The target is the bacterial large ribosomal subunit protein uL24, and the site poses a problem of mixed chemistry. Its loops set lysines beside acidic side chains, with cysteines, exposed backbone and aliphatic residues among them. An antibody Fv has to accommodate both signs of charge while fitting the nonpolar surface in between.

Target sequence: MGMRIKKDDTVKVISGEYKGKIGKVLKTLPKEGKVIIEGVNFTKRHQRPTNQYREGGIIEREAPIYACKVMVVCPNCDKPTRVGHKKLESGEKVRVCKKCGEIIDKV

Starting design: VH: EVQLVQSGAEVKKPGESLKISCKGSGYTDEYDRIGWVRQMPGKGLEWMGVIAIGLGRTRYSPSFQGQVTISADKSISTAYLQWSSLKASDTAMYYCARYRTGDDDGEDYAAMAVWGKGTTVTVSS VL: QSVLTQPPSASGTPGQRVTISCSGSSSNIGINNVYWYQQLPGTAPKLFIYRNSNRPSGVPDRFSGSKSGTSASLAISGLRSEDEADYYCAAHDSSLSGFVFGTGTKVTVL

Computed backbone of the complex, before any changes:
């Protein structure tokens, strides 16, 4: 589920409450089949004091959303797309945009 | 049919600003894209960057990042290329091109299929 | 700073086959599709080949494209006087995250 979507991908939510939202993937949760997307699915959390948040308190943070509800936005053609795979001469497996055919991953 | 109409020839001095335009018809969704290509006199083609008209998302060639601004006004189906301070080395022909559109016919969205006639920009002192 | 290198010129007589090479790298031609553009003198470029070997409607079938490894080739069989033009290869370069044109080849019909 989450292997087609990677951290730092731009994705579009294609179903559910947040349909139409576009954002960057902050984290993937492969075991749950979920992703955390910047600006999508805020929930309230108790923040313990840390070096960054000295006093703590109640804050809003992005919560996971099912990966099946999003599509990768191809950096080359700017379209929401399914991804394919191809194997490079090096043996490295890379993602391919099924709409424009270009490699999505940095090489 | 589908056409791109570019603004007219420009004669400028170094240090002046300039904004040239590329007006199209039939921008059908937020992902339709216009690319900009420079051709210096007697030289080859150079890809400058692209804008997805509806999204306003731009991508620049590393050689042109920070040198030009690509923008659009989707309400009039127009893309723009602009300089804040022209240099003599900006003297060139500037083409706009519309990428192929269509999801299901196996066409490549990275192909620049429809080209404007170009805008000649001359920068001299 | 073109990353795609083409011979500066190629020539042939009418009816001959002319080929134009395009040399790239593993970050462009090696993993991405190749495009070819014809530019007649004084005109805008026109797409002649997309996705390595496909011709848009209206492009004669005497034009053919191919790629192997990090190189691509455009062949013009049955060369005609109207084929005299500049030809550019192009590809997406994944390391630059952008499209790049080749250096261009002027085809002359003798």
């Amino acid at each position: 589920m989450g292997m087609r979507i990677k951290k730092d991908d731009t994705v579009k939510v294609i179903s559910g409450e947040y349909k139409g939202k576009i954002g960057k993937v902050l984290k993937t949760l492969p075991k749950e089949g979920k992703v955390i997307i910047e600006g999508v699915n805020f929930t309230k959390r108790h923040q313990r004091p840390t070096n960054q948040y000295r006093e703590g308190g109640i804050i809003e943070r992005e919560a996971p959303i099912y990966a099946c509800k999003v599509m990768v936005v191809c950096p080359n053609c700017d379209k929401p797309t399914r991804v394919g795979h191809k194997k490079l001469e090096s043996g490295e497996k890379v993602r391919v945009c099924k709409k424009c055919g270009e490699i999505i991953d940095k090489v | 049919e589908v056409q791109l109409v570019q603004s007219g020839a420009e004669v400028k001095k170094p240090g002046e600003s300039l904004k040239i335009s590329c007006k199209g018809s039939g921008y059908t969704d937020e992902y339709d894209r216009i690319g900009w290509v420079r051709q210096m006199p007697g030289k080859g083609l150079e890809w400058m960057g692209v804008i997805a008209i509806g999204l306003g998302r731009t991508r620049y060639s590393p050689s042109f990042q920070g040198q030009v601004t690509i923008s659009a006004d989707k309400s009039i189906s127009t893309a723009y290329l602009q300089w804040s301070s022209l240099k003599a080395s900006d003297t060139a022909m500037y083409y706009c091109a519309r990428y192929r559109t269509g999801d299901d016919d196996g066409e490549d969205y990275a192909a620049m299929a429809v080209w404007g006639k170009g805008t000649t920009v001359t920068v001299s002192s | 700073q073109s990353v795609l290198t083409q011979p500066p010129s190629a020539s042939g007589t009418p009816g001959q086959r002319v080929t134009i090479s395009c040399s790239g790298s593993s970050s462009n031609i090696g993993i991405n599709n190749v495009y070819w553009y014809q530019q007649l003198p004084g005109t805008a470029p026109k797409l002649f080949i997309y996705r390595n070997s496909n011709r848009p409607s209206g492009v004669p079938d005497r034009f053919s494209g191919s790629k192997s490894g990090t190189s691509a080739s455009l062949a013009i069989s049955g060369l005609r006087s109207e084929d005299e033009a500049d030809y550019y290869c192009a590809a997406h370069d994944s390391s630059l995250s952008g499209f790049v044109f080749g250096t261009g080849t002027k085809v002359t019909v003798l």

All structures and outcomes here are model predictions, untested by experiment. Numbering is sequential along each chain. Antibody residues are labelled heavy-chain or light-chain, and unlabelled residues belong to the target. Each step is compared with the working design, the best so far.

## Step 1

Heavy-chain R33F (CDR-H1) with light-chain I31F (CDR-L1) is computed to be strongly unfavorable. The arginine hydrogen-bonds to the backbone of N76 and C77, and the isoleucine lies against L88, I103 and V107. Either rigid ring might fit poorly, but the variant has no reliable pose to examine.

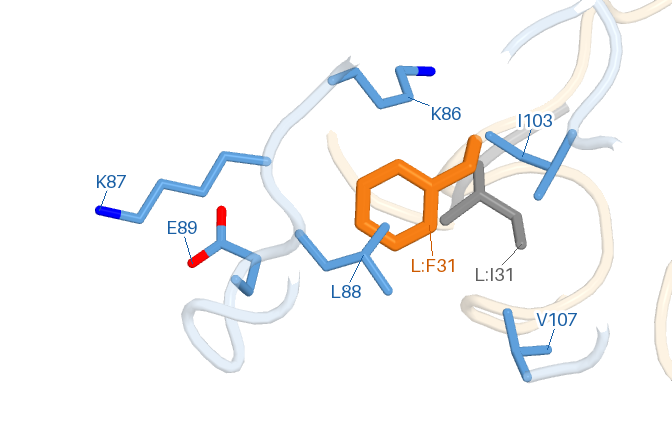
Light-chain I31F overlaid on the earlier pose, old side chain gray and new orange, with target K86, L88, I103 and V107 in blue. Throughout, dashed lines are the polar contacts of just the one model drawn; the text counts only contacts that most of the models share.

## Step 2

Light-chain N32L (CDR-L1) is predicted to be harmless, without benefit. Asparagine touches E102 and hydrogen-bonds to the I103 backbone, whereas leucine simply rests against I103. Nonpolar contact may offset the lost bond, though CDR-H3 contacts also shift. The working design keeps asparagine.

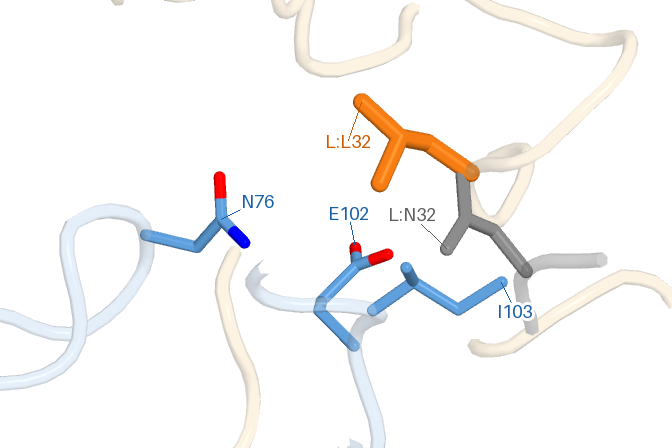
Light-chain N32L with N76, E102 and I103.

## Step 3

The calculation disfavors light-chain N33V (CDR-L1) combined with light-chain S94K (CDR-L3). The asparagine hydrogen-bonds to the C100 backbone, which valine's side chain cannot do. The serine only grazes I103, D105 and V107, where lysine may lack room. No dependable pose emerges, and either edit could be responsible.

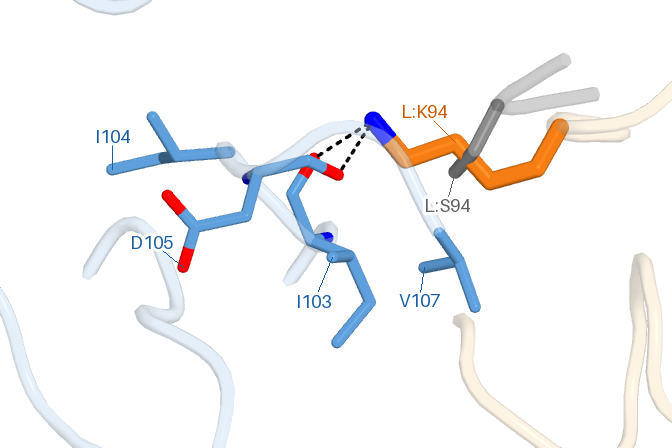
Light-chain S94K with I103, D105 and V107.

## Step 4

Light-chain R51I (CDR-L2) is expected to reduce affinity. The arginine only brushes K99, C100 and G101, and the variant cannot be placed with confidence, so contacts leave the result unexplained.

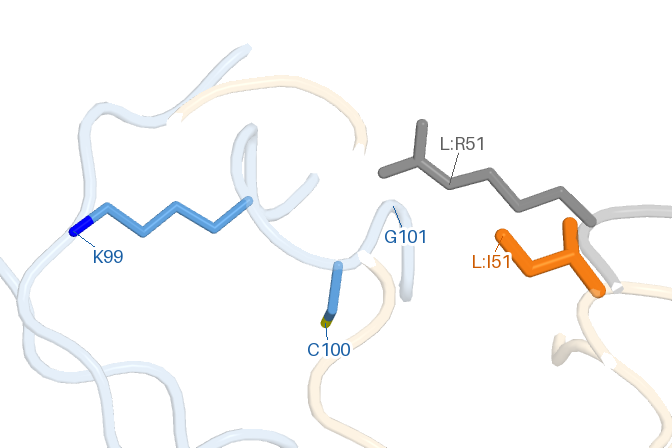
Light-chain R51I with K99, C100 and G101.

## Step 5

Together, heavy-chain D32L and R33L (CDR-H1) are expected to enhance affinity greatly. Heavy-chain position 32 makes no lasting target contact before or after. Heavy-chain L33 gives up arginine's backbone hydrogen bonds but stays against C77. Heavy-chain A110 now meets C77 and C100, light-chain N33 bonds to the G101 backbone, and heavy-chain Y109 loses its packing.

A compact nonpolar side chain may let the cysteine loops settle closer, although the effects of the two edits cannot be separated. Both enter the working design.

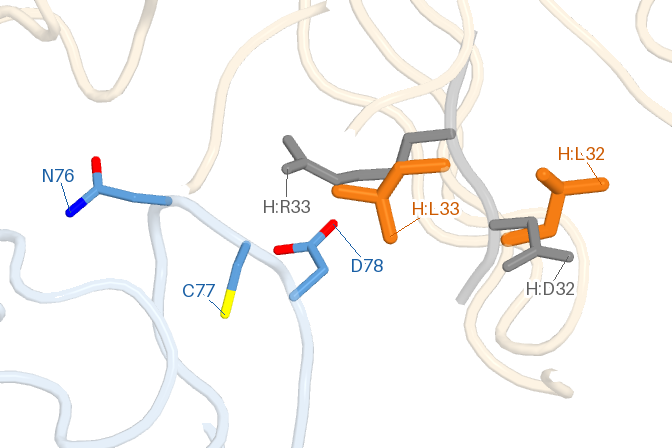
Heavy-chain R33L and D32L with N76, C77 and D78.

## Step 6

Heavy-chain R57Y (CDR-H2) with heavy-chain A110I (CDR-H3) is predicted to be very harmful. The arginine hydrogen-bonds to T10, and the alanine's methyl nestles against N76, C77 and C100. Losing that bond or crowding the cysteines could explain it, but there is no trustworthy pose to distinguish them.

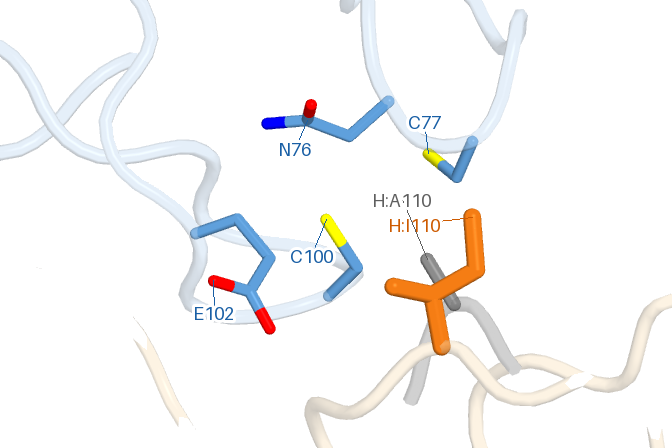
Heavy-chain A110I with N76, C77, C100 and E102.

## Step 7

Light-chain I31L is favored by the calculation. Isoleucine currently contacts I103 and V107; leucine contacts L88 and V107, and its backbone restores the starting design's hydrogen bond to K86. Light-chain S94 gains packing and a backbone hydrogen bond with V107, while heavy-chain R59 loses its bonds to N76 and D78.

Moving the branch one carbon outward appears to suit this aliphatic patch. The edit is carried forward.

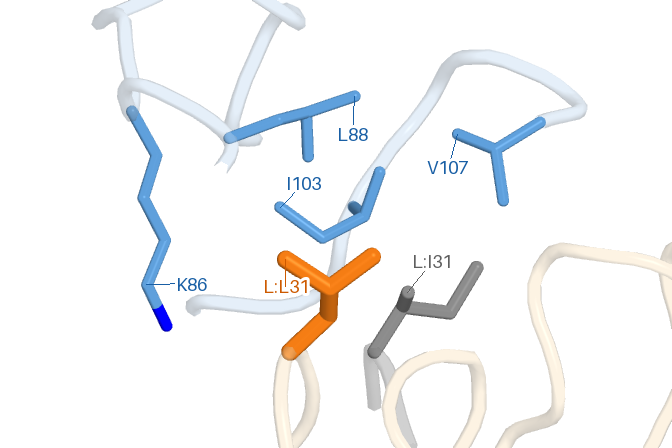
Light-chain I31L with K86, L88, I103 and V107.

## Step 8

Heavy-chain G102A and D104G (CDR-H3) are computed to be neutral together. The first position skims K79 with either residue, and the second stays clear of the target. Heavy-chain D108 gains contact with K99 to no evident benefit, and neither edit is kept.

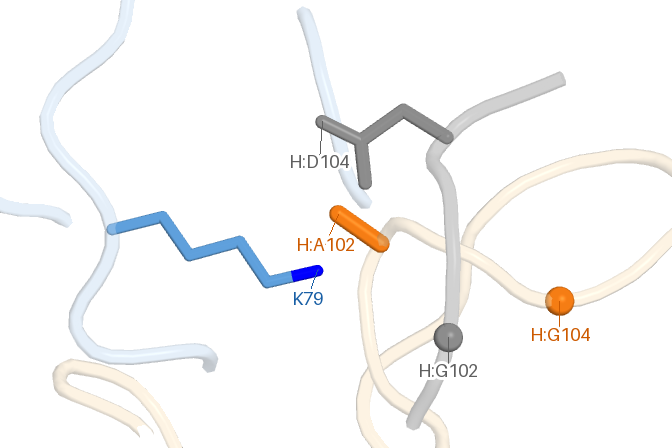
Heavy-chain G102A and D104G with K79, the old binder overlaid on the new pose.

## Step 9

Heavy-chain D108G (CDR-H3) is computed to be unfavorable. Aspartate forms a salt bridge with K79, while glycine only grazes K99 and C100. A new contact between heavy-chain T101 and C77 apparently cannot replace the charge pair, and glycine may also loosen the loop.

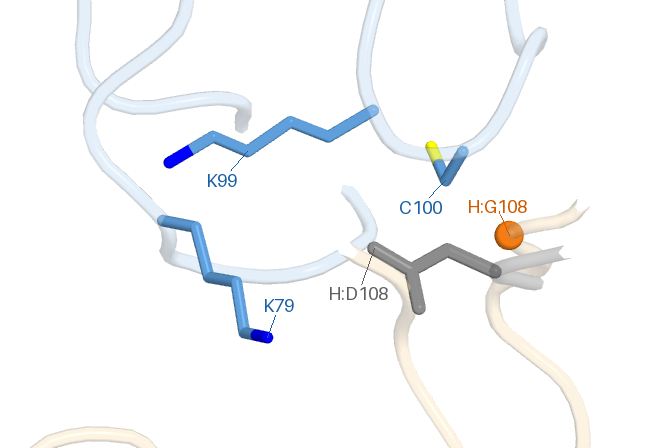
Heavy-chain D108G with K79, K99 and C100.

## Step 10

For light-chain P56Q (CDR-L2), the calculation finds essentially no change. Neither residue engages the target, and proline stays.

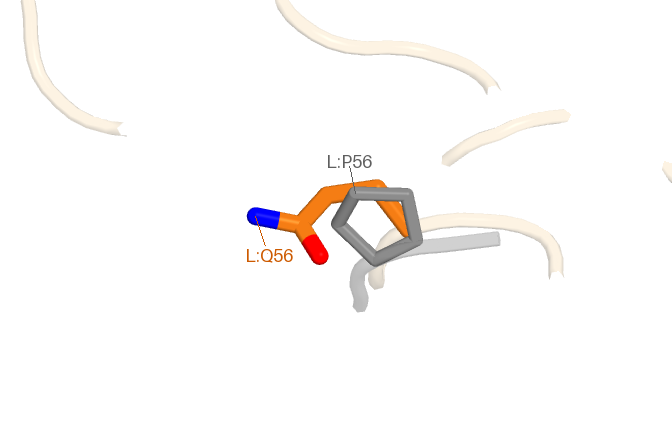
Light-chain P56Q, with no target residue close enough to draw.

## Step 11

Heavy-chain L55E (CDR-H2) is predicted to be harmless. Leucine lies against I22 and D78. Glutamate still reaches I22 but brings like charge near D78, and the heavy-chain A52 contact with D78 and heavy-chain R57 bond to T10 disappear. The contacts do not explain this tolerance. Leucine is retained.

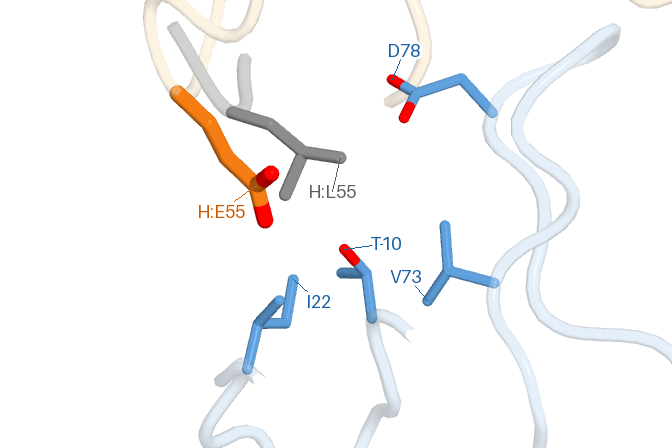
Heavy-chain L55E with T10, I22, V73 and D78.

## Step 12

The calculation strongly disfavors light-chain N32Y. Tyrosine leaves I103 and its backbone hydrogen bond to lie against E102. Heavy-chain D108 loses K79, heavy-chain R57 loses T10 and heavy-chain A110 loses N76, although heavy-chain R59 regains N76 and D78. Leucine earlier dropped the same I103 bond without penalty, so the likelier cause is a bulky ring shifting the interface.

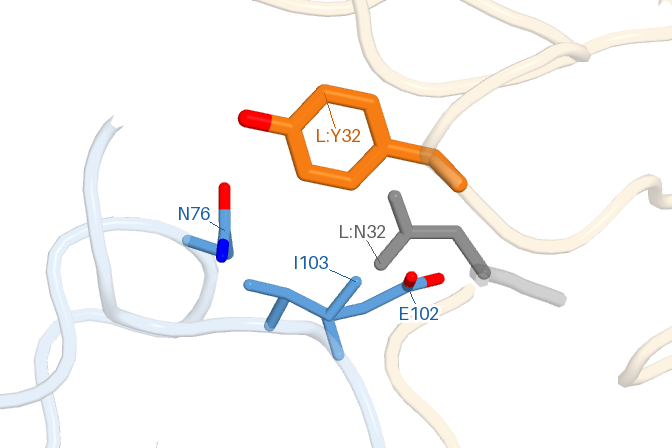
Light-chain N32Y with N76, E102 and I103.

## Step 13

Light-chain S53N (CDR-L2) is expected to leave affinity about the same. Neither small polar side chain makes a persistent target contact, and serine remains.

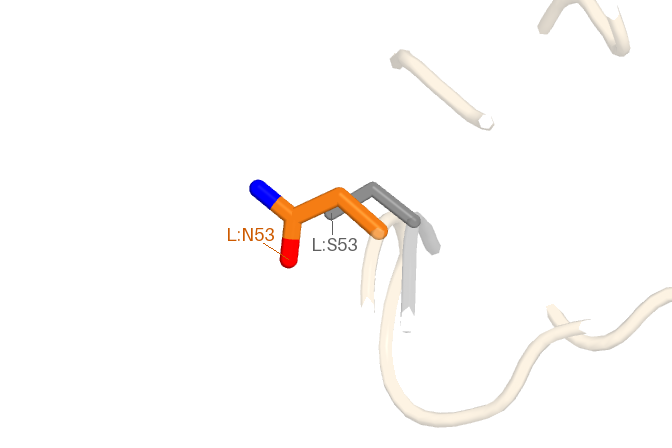
Light-chain S53N, with no target residue within drawing range.

## Step 14

Pairing heavy-chain T101S with D104G, both in CDR-H3, is computed to make little difference. Neither position holds on to the target before or after, and the working design is unchanged.

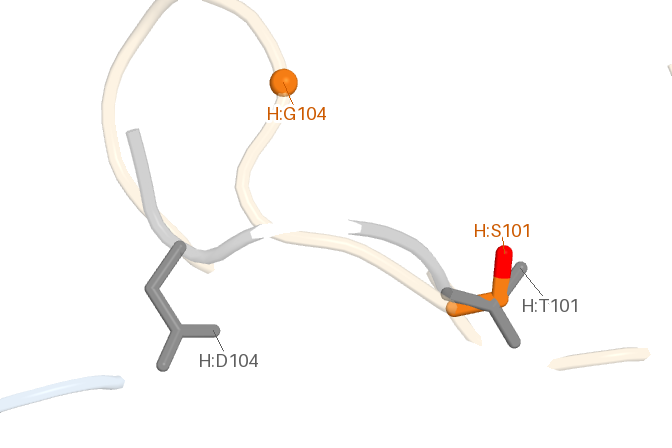
Heavy-chain D104G and T101S, the old binder overlaid on the new pose, with no target residue close enough to draw.

## Step 15

Heavy-chain L55T with light-chain R51Q is expected to reduce affinity sharply. Threonine loses I22 and scarcely reaches D78, and heavy-chain R57 loses T10. Glutamine gains a hydrogen bond to the C100 backbone, which the arginine only brushed.

Both replacements of light-chain R51 accompany a predicted loss, so its charge or length may matter. The lost I22 contact, which glutamate preserved, could also contribute.

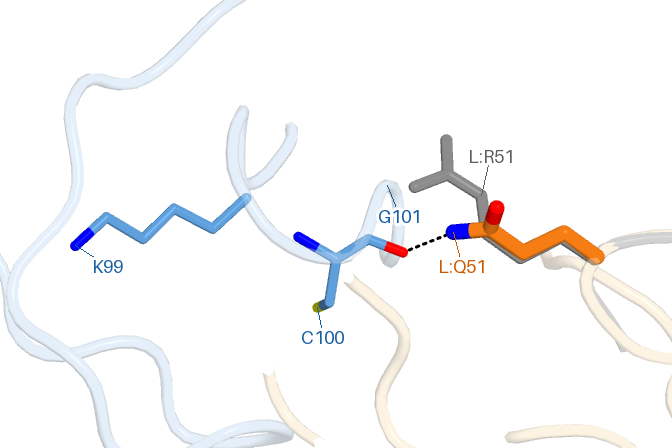
Light-chain R51Q with K99, C100 and G101.

## Step 16

On its own, heavy-chain T101S is predicted to be neutral. The deleted methyl has no stable target contact to lose, and serine adds none. Threonine stays.

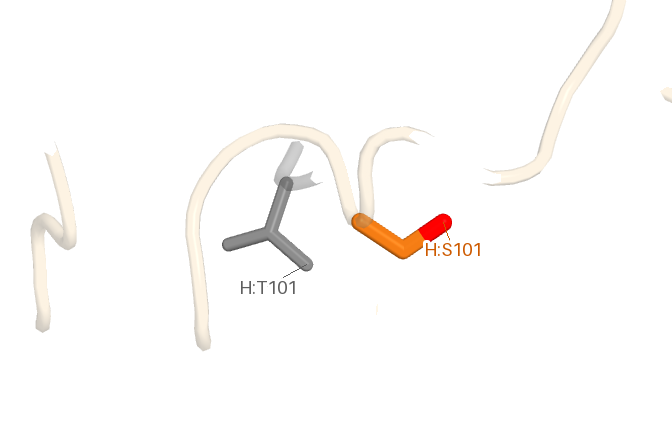
Heavy-chain T101S, with no target residue near enough to show.

## Step 17

Heavy-chain D108Q and Y109W (CDR-H3) together are computed to be highly unfavorable. Glutamine trades the K79 salt bridge for contact with K98. Where tyrosine only grazed C100, the tryptophan's backbone hydrogen-bonds with K99 and C100. Heavy-chain T101 picks up K79, but heavy-chain A110 leaves N76 and C77, and light-chain N33 loses G101. The missing charge fits the glycine result, though the larger ring may also displace the loop.

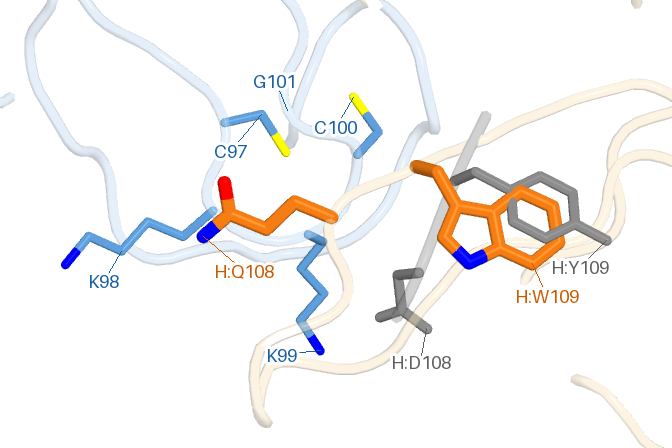
Heavy-chain D108Q and Y109W with K98, K99 and C100, the old binder overlaid on the new pose.

## The resulting design

The best design comes from step 7 and carries heavy-chain D32L and R33L plus light-chain I31L. The calculation favors it greatly over the start, with moderate confidence in its interface.

Final design: VH: EVQLVQSGAEVKKPGESLKISCKGSGYTDEYLLIGWVRQMPGKGLEWMGVIAIGLGRTRYSPSFQGQVTISADKSISTAYLQWSSLKASDTAMYYCARYRTGDDDGEDYAAMAVWGKGTTVTVSS VL: QSVLTQPPSASGTPGQRVTISCSGSSSNIGLNNVYWYQQLPGTAPKLFIYRNSNRPSGVPDRFSGSKSGTSASLAISGLRSEDEADYYCAAHDSSLSGFVFGTGTKVTVL

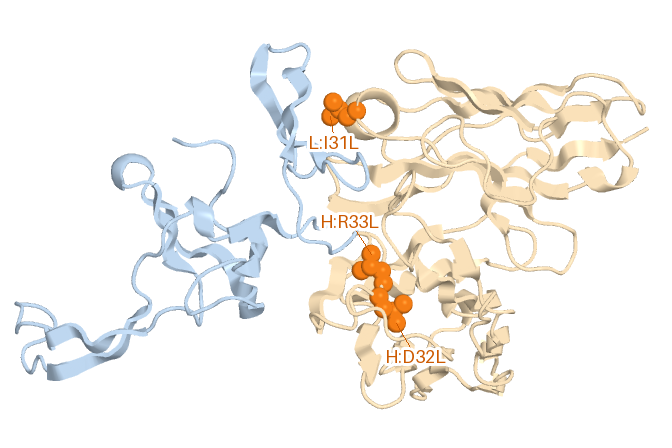
The final complex, target pale blue and binder pale orange, with side chains that differ from the start as orange spheres.

## What this target wants

The predictions favor compact nonpolar side chains at the cysteine loops: heavy-chain L33, introduced together with heavy-chain L32, against C77, and heavy-chain A110 against C77 and C100. On the L88 and V107 patch they prefer leucine to isoleucine at light-chain position 31, with light-chain S94 alongside.

Around these, the modelled interface pairs opposite charges: heavy-chain D108 with K79, heavy-chain E30 with K12 and heavy-chain R57 with D78. Only the first is tested by a single edit. Heavy-chain Y31 covers D78 to P80, heavy-chain L55 meets I22, and light-chain N33 and Y35 hydrogen-bond to E102.

The calculations argue against removing the charge of heavy-chain D108, replacing light-chain R51 despite its sparse contacts, or putting tyrosine at light-chain position 32, where asparagine or leucine fits. Every variant that introduces a new aromatic ring is disfavored, though most carry a second edit. Edits confined to positions away from the target offer no predicted gain.